# Design review: a nanobody against a Chloroflexota peptidase

The target is a peptidase from Chloroflexota.

Target sequence: MKIPKAFREAMLSHAIENYPNECCGVLSGMDNIATYHYPMENAASSPFRYEFEGKEHIKVIKSIEEHNWDVLCIYHSHTGSEARLSDTDLRLITYPDSYYLIISLKDSDNPDIRAYKVEELTEWTSEAPATYGNPIEEPIDWI

Starting nanobody, numbered sequentially along the chain: QVQLQESGGGLVQAGGSLRLSCAASGNVSRIYIMGWYRQAPGKEREFVAAITRFGSTDYADSVKGRFTISRDNAKNTVYLQMNSLKPEDTAVYYCASLGNRYWGQGTQVTVSS

The predicted pose of the binder on its target:
Amino acid sequence: MKIPKAFREAMLSHAIENYPNECCGVLSGMDNIATYHYPMENAASSPFRYEFEGKEHIKVIKSIEEHNWDVLCIYHSHTGSEARLSDTDLRLITYPDSYYLIISLKDSDNPDIRAYKVEELTEWTSEAPATYGNPIEEPIDWI
Amino acid sequence: QVQLQESGGGLVQAGGSLRLSCAASGNVSRIYIMGWYRQAPGKEREFVAAITRFGSTDYADSVKGRFTISRDNAKNTVYLQMNSLKPEDTAVYYCASLGNRYWGQGTQVTVSS
């Protein structure tokens, strides 16, 4: 996927400004290219997890729908751990087709940003929830 | 694929009530935010209401206090309770799965004066 360098810097600034709490947000996209950066409130107000504030979440998705964009990326920061999805992150997947970007501030002098796709092992049914396999790291093309 | 099926539209007198339903089927794991849009003849489609999987809601100002959106996650169904209906509420009402752009076929609501 392709992401403007300006969005990389904006996400890093967002993560640093929220430290020691996790930050979160969305990138919209079209044709696998990021189109807009939506920094969002972490309703959990926690250094260990994130949660989108519900009304803001609706408003962001409305904006994306009105532009005919996709929900390209869901991002959040880790303040003391590596840039990889935790078991908690996997259980809380809200957009199974989006990329998941993790910004690690474990080394604040050398922030690490990694992207993942999460394979859905089973689809949700009326009898059972979906299950997700191991995340697959995907390349980011900073443009 | 997700299919969305609306029901409950019809003709009602001003001041009356209707309850719209939208049942989702198929790959429902792609459904996080469900909602309603409406389109009157000669007008652009406008947002009415939305609800997240966890119950957070948002409403257009024109319907706030009169319409209530609710969700039954066990049935993958969203309801729009429309009270104190006005002639300007006359439109085709579309169910949507926001964020992944699934749309229902629409149901007509007509409010007579």
């Amino acid at each position: 996927m392709k992401i403007p360098k300006a969005f990389r810097e904006a996400m890093l600034s967002h993560a640093i400004e929220n430290y020691p709490n996790e930050c979160c947000g969305v990138l919209s996209g079209m044709d696998n290219i990021a189109t807009y950066h939506y920094p969002m409130e972490n309703a959990a107000s926690s250094p260990f997890r994130y949660e989108f504030e519900g009304k803001e979440h609706i408003k962001v998705i409305k904006s994306i729908e009105e532009h005919n964009w996709d929900v390209l990326c869901i991002y959040h920061s880790h303040t003391g751990s590596e840039a990889r999805l935790s078991d908690t992150d996997l259980r809380l997947i809200t957009y199974p087709d989006s990329y998941y970007l993790i910004i690690s501030l474990k080394d604040s002098d050398n922030p690490d940003i990694r992207a993942y796709k999460v394979e859905e092992l089973t689809e949700w049914t009326s009898e059972a929830p979906a299950t997700y396999g191991n995340p697959i790291e995907e390349p980011i093309d900073w443009i | 694929q997700v299919q969305l099926q609306e029901s409950g539209g019809g003709l009602v007198q001003a001041g009356g009530s209707l309850r719209l339903s939208c049942a989702a089927s198929g790959n429902v794991s792609r459904i996080y935010i469900m909602g309603w849009y409406r389109q009157a003849p000669g007008k652009e489609r406008e947002f009415v209401a939305a609800i997240t999987r966890f119950g957070s809601t948002d409403y257009a100002d024109s319907v706030k206090g009169r319409f209530t959106i609710s969700r039954d996650n066990a049935k993958n169904t969203v309801y729009l309770q429309m009270n104190s209906l006005k002639p300007e509420d006359t439109a085709v009402y579309y169910c949507a799965s926001l964020g992944n752009r699934y749309w229902g076929q629409g149901t007509q609501v007509t409010v007579s004066s």

All structures and binding effects here are computed predictions, not measurements.

## 1. L98R+G99K

With L98R+G99K in CDR3, the nanobody is predicted to bind far more weakly than the starting design. Arg98 only grazes the target, while Lys99 keeps the backbone hydrogen bond to target Glu65 and lies against Glu65 and Glu66. The pose shifts, and binder Tyr32 and Ile33 leave target His57. Adding positive charge beside this acidic patch apparently does not make up for the disturbance.

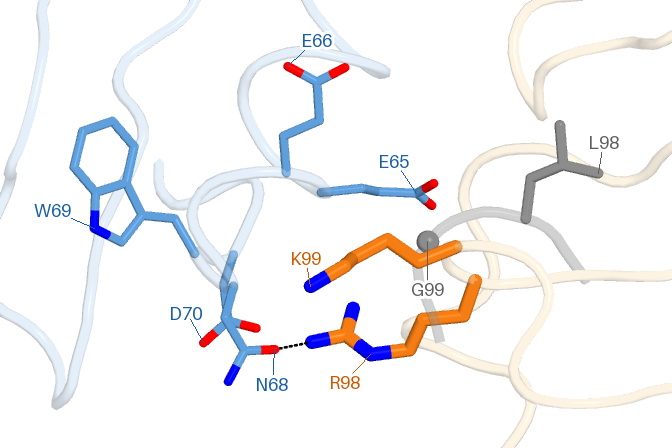
L98R+G99K near target Glu65, Glu66 and Asp70, with the old binder overlaid on the new pose, old side chains gray, new ones orange and target residues blue. Throughout, dashed lines are the polar contacts of just the one model drawn; only those that persist from model to model count as bonds in the text.

## 2. I31V+R101K

I31V+R101K is predicted to strengthen binding and becomes the current lead. In CDR3, Lys101 preserves the salt bridge that arginine makes to target Asp70. In CDR1, neither isoleucine nor valine at position 31 holds a lasting contact. The contacts do not explain the gain, and neither replacement can be credited alone.

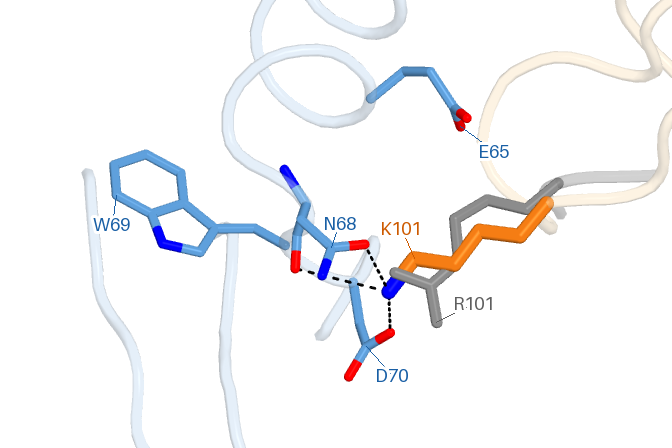
R101K beside target Glu65, Asn68, Trp69 and Asp70.

## 3. V28T+D58F

The V28T+D58F mutant is a better predicted binder and takes over as the current lead. In CDR2, Asp58 rests against target Ile58, whereas Phe58 also covers target Lys59. An aromatic ring plausibly suits the isoleucine and the hydrocarbon stem of the lysine. Binder Thr28, in CDR1, brushes target Trp124. Elsewhere, binder Tyr37 gains a hydrogen bond to target Glu66, and binder Leu98 and Trp103 settle against target Lys62 and Glu65, respectively.

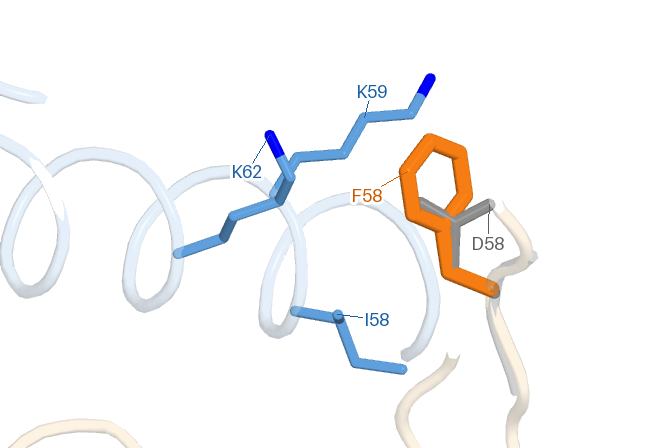
D58F beside target Ile58, Lys59 and Lys62.

## 4. T28F+Y32K

By the model, T28F+Y32K is much less likely to bind than the current lead. In CDR1, Phe28 loses threonine's light touch on target Trp124. Lys32 still meets target His57 and Thr94, but a flexible, charged chain may fit there less well than a ring. Binder Arg30 also loses its salt bridge to target Asp97, and binder Tyr37 its hydrogen bond to Glu66.

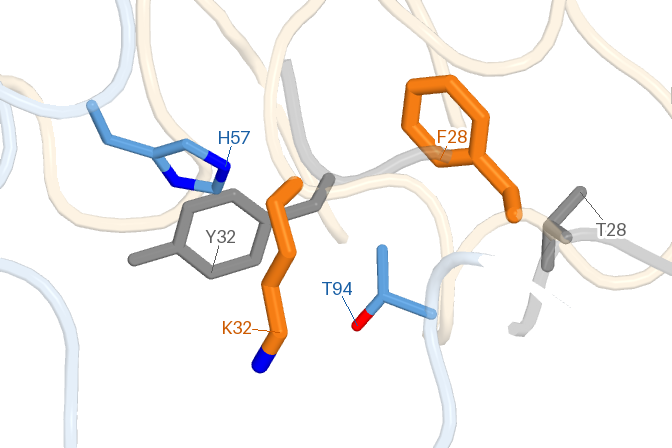
T28F+Y32K with target His57 and Thr94, the old binder overlaid on the new pose.

## 5. Y32L+K101A

Y32L+K101A is predicted to weaken binding. Binder Leu32 keeps target Thr94 but trades His57 for Tyr95. Binder Ala101 cannot make lysine's salt bridge to target Asp70 or its hydrogen bond to the Asn68 backbone. Losing that polar anchor is a likely cost, though it cannot be separated from losing the ring at position 32.

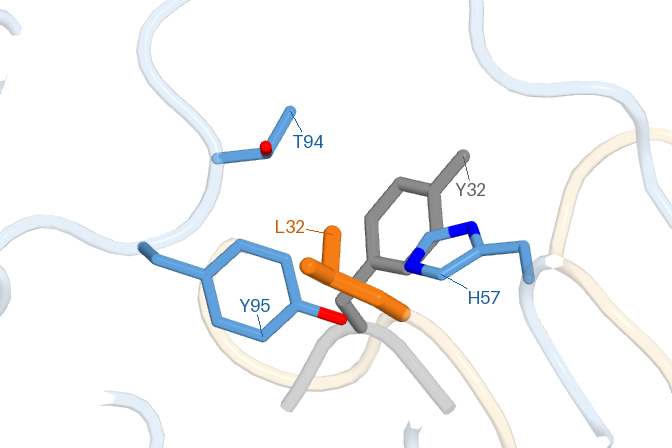
Y32L among target His57, Thr94 and Tyr95.

## 6. R30Y+R53K

The R30Y+R53K mutant is predicted to bind more tightly, and both replacements enter the current lead. In CDR1, Tyr30 gives up arginine's salt bridges to target Asp97 and Glu120, instead lying against Pro96 and Asp97 and hydrogen bonding to the latter. Binder Asn27 and Ser29 now engage target Tyr132, and Asn27 also meets Trp124. Position 53 in CDR2 has no stable contact before or after, so a better seated CDR1 is the likelier, though unproven, explanation.

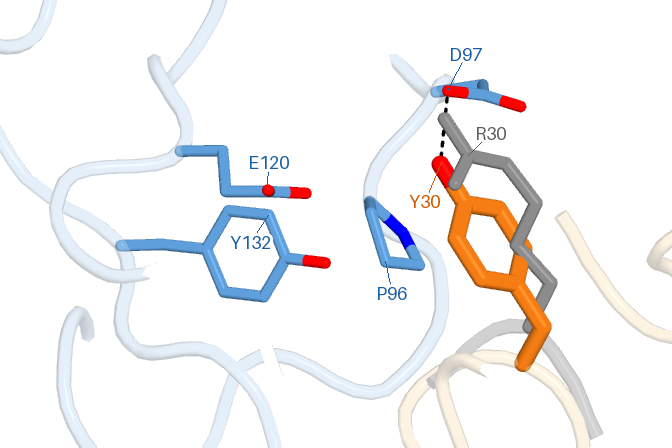
R30Y with target Pro96, Asp97, Glu120 and Tyr132.

## 7. S29F+G99R

S29F+G99R is far inferior by the score. No reliable pose emerges, so the new contacts are unknown. In the current lead, binder Ser29 sits against target Tyr132, and binder Gly99 lies close to target Ile61, Glu65, Val71 and Tyr95. Either site may lack room for a large side chain.

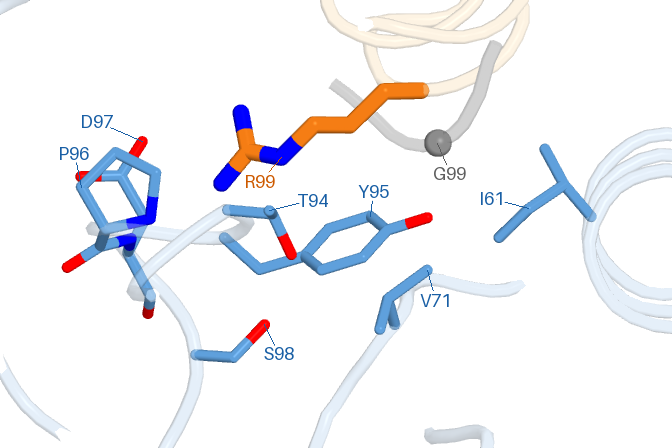
G99R with target Ile61, Val71, Tyr95 and neighboring loop residues.

## 8. Y30R+I33G

Y30R+I33G gives a much poorer predicted binder, and the nanobody docks differently. Its Arg30 lies at target Asn68 and Asp70, away from the Pro96 and Asp97 site that tyrosine occupies. Gly33 makes a backbone hydrogen bond to target Glu65 in place of isoleucine's packing against His57, Ile58 and Ile61. Removing that hydrophobic side chain probably loosens the hold on the helix.

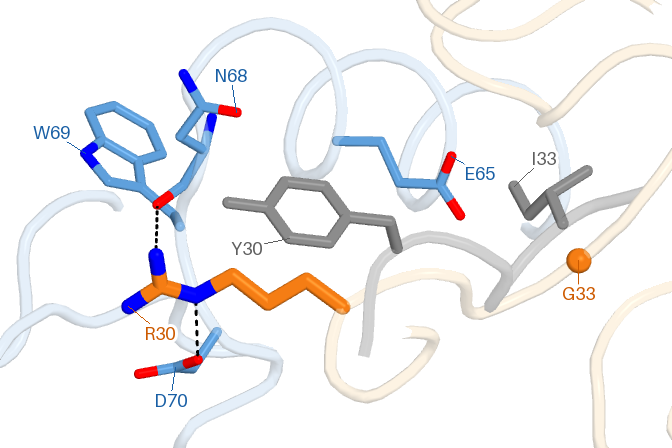
Y30R+I33G near target Glu65, Asn68 and Asp70, the old binder overlaid on the new pose.

## 9. Y32N+K101R

Much weaker binding is predicted for Y32N+K101R. Binder Asn32 hydrogen bonds to target Thr94 but no longer reaches His57. Binder Arg101 keeps the salt bridge to target Asp70 and bonds to the backbone of Asn68 as well as Trp69. Meanwhile, binder Asn27 and Ser29 let go of target Tyr132. The added hydrogen bonds seem a poor exchange for the lost CDR1 contacts.

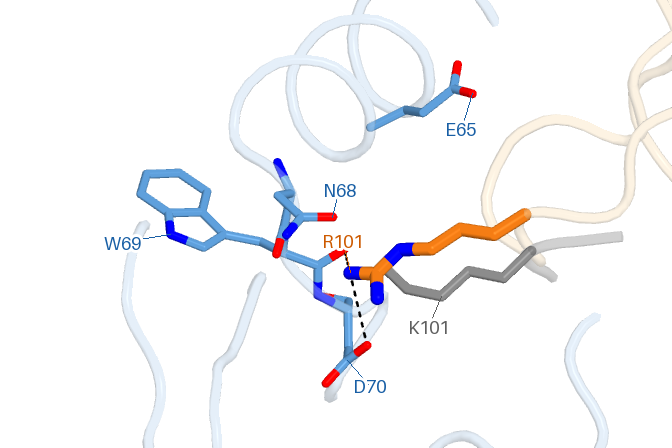
K101R next to target Asn68, Trp69 and Asp70.

## 10. Y32R+A50S

The model makes Y32R+A50S far less likely to bind, and cannot place the mutant with confidence. The replacements remove the binder's ring from target His57 and Thr94 and add a hydroxyl where Ala50, in CDR2, meets target Ile58. Either could spoil the packing by making it more polar.

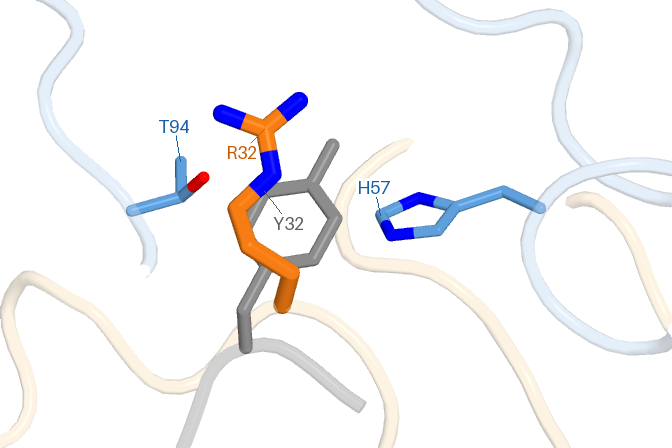
Y32R with target His57 and Thr94.

## 11. G26L+L98Y

G26L+L98Y is predicted to weaken binding greatly. In the current lead, Gly26 of CDR1 skims target Trp124, and Leu98 of CDR3 skims target Ile61, Lys62 and Tyr95. The mutant has no dependable pose, so crowding or a changed loop shape is only a guess. A light contact need not mean there is space to fill.

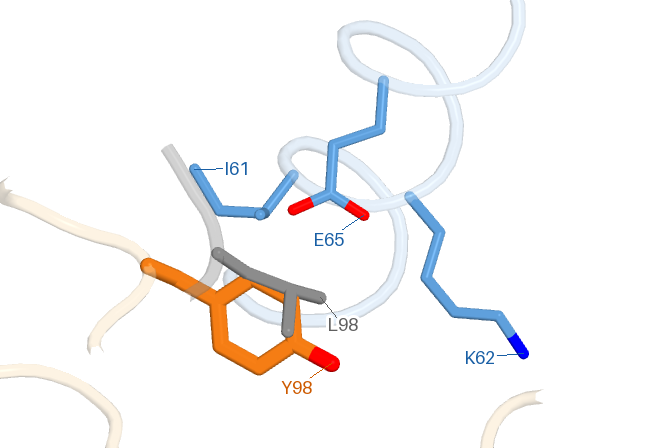
L98Y with target Ile61, Lys62 and Glu65.

## 12. S29R+N100R

By the score, S29R+N100R is far inferior to the current lead. Binder Arg29 extends serine's contact with target Tyr132 to a hydrogen bond and reaches Trp124. In CDR3, Arg100 turns a glancing contact into packing against target Pro96 and a salt bridge to Asp97. However, binder Tyr30 leaves Asp97 for Tyr132, and binder Asn27 loses its bond to Tyr132. The arginines appear to compete for partners already in use.

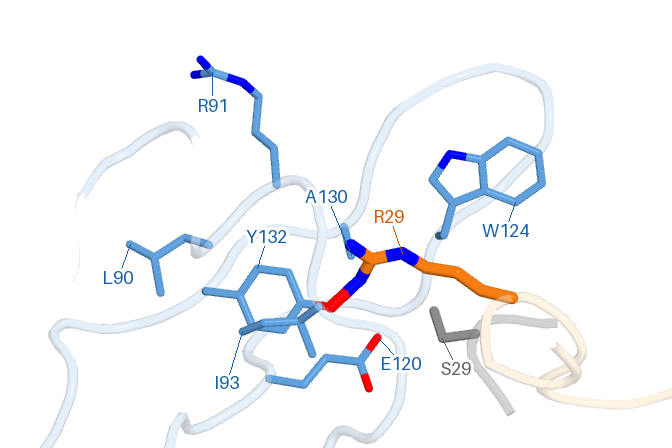
S29R near target Glu120, Trp124 and Tyr132.

## 13. Y30R+K101R

Y30R+K101R, which restores two starting residues, is predicted to bind more weakly. Binder Arg30 regains salt bridges to target Asp97 and Glu120, and binder Arg101 retains the one to Asp70. Yet binder Asn27 and Ser29 lose target Tyr132. This mirrors mutant 6 and supports the idea that Tyr30 helps position its neighbors.

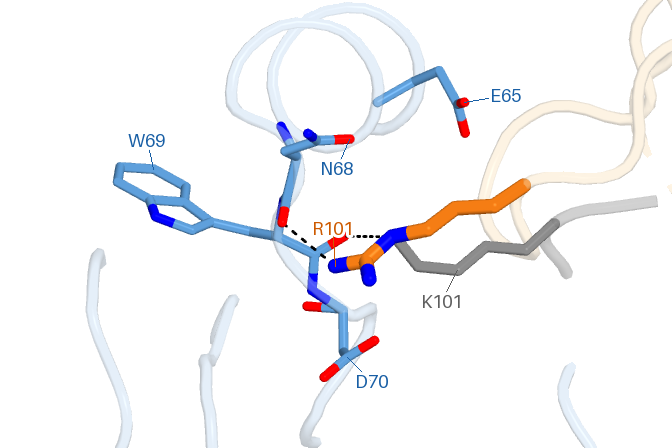
K101R with target Glu65, Asn68, Trp69 and Asp70.

## 14. G26I+Y30N

The G26I+Y30N mutant is a far poorer predicted binder. Its Ile26 presses on target Trp124, which glycine only skims, while Asn30 contacts target Pro129 instead of Pro96 and Asp97. Binder Asn27 swaps target Trp124 and Tyr132 for the backbone of Thr125 and Glu127. CDR1 thus finds new partners, apparently less useful ones.

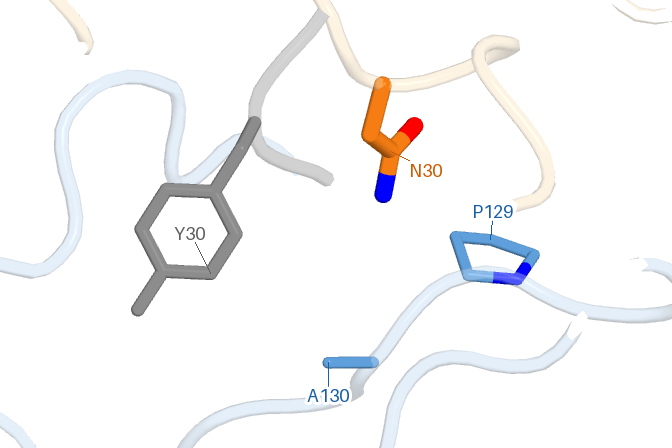
Y30N near target Pro129 and Ala130, the old binder overlaid on the new pose.

## 15. T28V+S56F

T28V+S56F is predicted to weaken binding substantially. Binder Val28 lies against target Trp124, where threonine lightly touches Pro129, and binder Ser29 loses target Tyr132. In CDR2, Phe56 meets only target Gly54, as serine does. The ring finds no new partner, but these modest changes do not fully explain so large a drop.

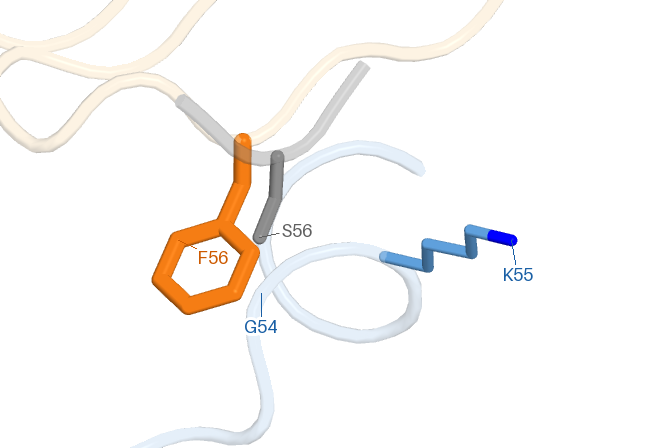
S56F beside target Gly54 and Lys55.

## 16. I33Y+S56Y

With I33Y+S56Y, binding is much less likely, by the model. Binder Tyr33 keeps target His57 and reaches Tyr95 but abandons Ile58 and Ile61, while binder Tyr32 loses His57. Binder Tyr56 still meets only target Gly54. A branched aliphatic side chain at position 33 probably fits the helix better, although the bulk at position 56 may also hurt.

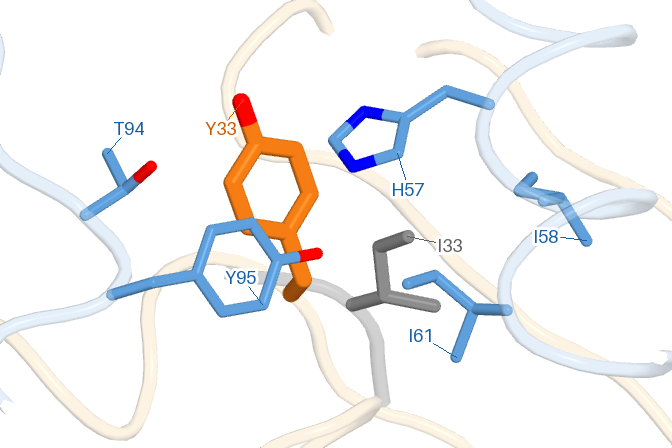
I33Y among target His57, Ile58, Ile61 and Tyr95.

## 17. I51V+T57E

I51V+T57E leaves predicted binding essentially unchanged and is not carried forward. Both CDR2 positions stay at the fringe, with 51 grazing target Ile58 and 57 grazing target Lys55 and Ile58. The new glutamate forms no salt bridge with that lysine, consistent with the neutral result.

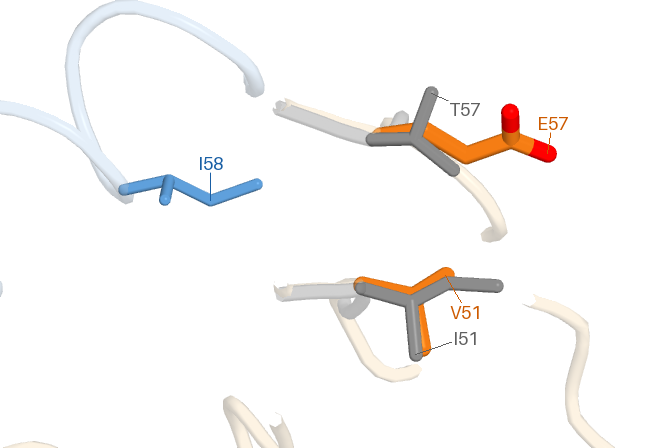
I51V+T57E beside target Ile58.

## The final design and what the target favors

The best design is mutant 6, which carries V28T+R30Y+I31V+R53K+D58F+R101K. It is a far better predicted binder than the starting nanobody, and its interface is modelled with confidence.

Final sequence: QVQLQESGGGLVQAGGSLRLSCAASGNTSYVYIMGWYRQAPGKEREFVAAITKFGSTFYADSVKGRFTISRDNAKNTVYLQMNSLKPEDTAVYYCASLGNKYWGQGTQVTVSS

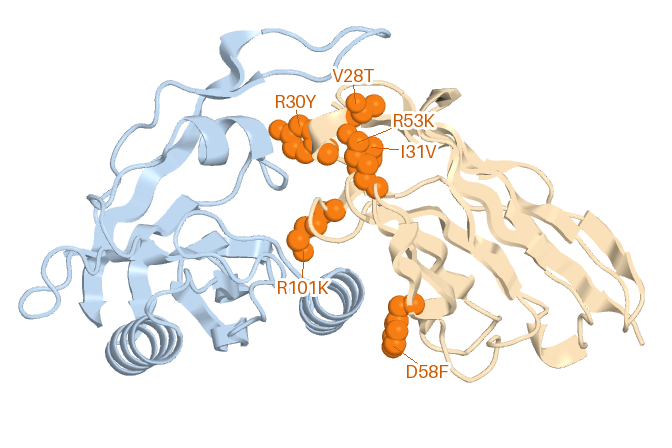
The whole final complex, with the target pale blue, the binder pale orange and side chains that differ from the start as orange spheres.

The predictions favor a largely nonpolar face against the target helix from Gly54 to Glu66. Binder Ile33 covers target His57, Ile58 and Ile61, and binder Phe58 covers target Ile58, Lys59 and Lys62. The binder's small Ala50, Thr52 and Ser56 and its framework Phe47 and Trp103 complete this face.

In CDR1, they favor tyrosine at position 30 for target Pro96 and Asp97, and at 32 for target His57 and Thr94, with small polar residues at 27 and 29 for target Tyr132. In CDR3, they favor a positive charge at 101, preferably lysine, facing target Asp70.

They disfavor replacing binder Tyr32 or Ile33, enlarging binder positions 26, 29, 56, 98 or 99, and adding salt bridges that displace existing CDR1 contacts. Every mutant pairs two replacements, so these preferences for single positions remain inferences.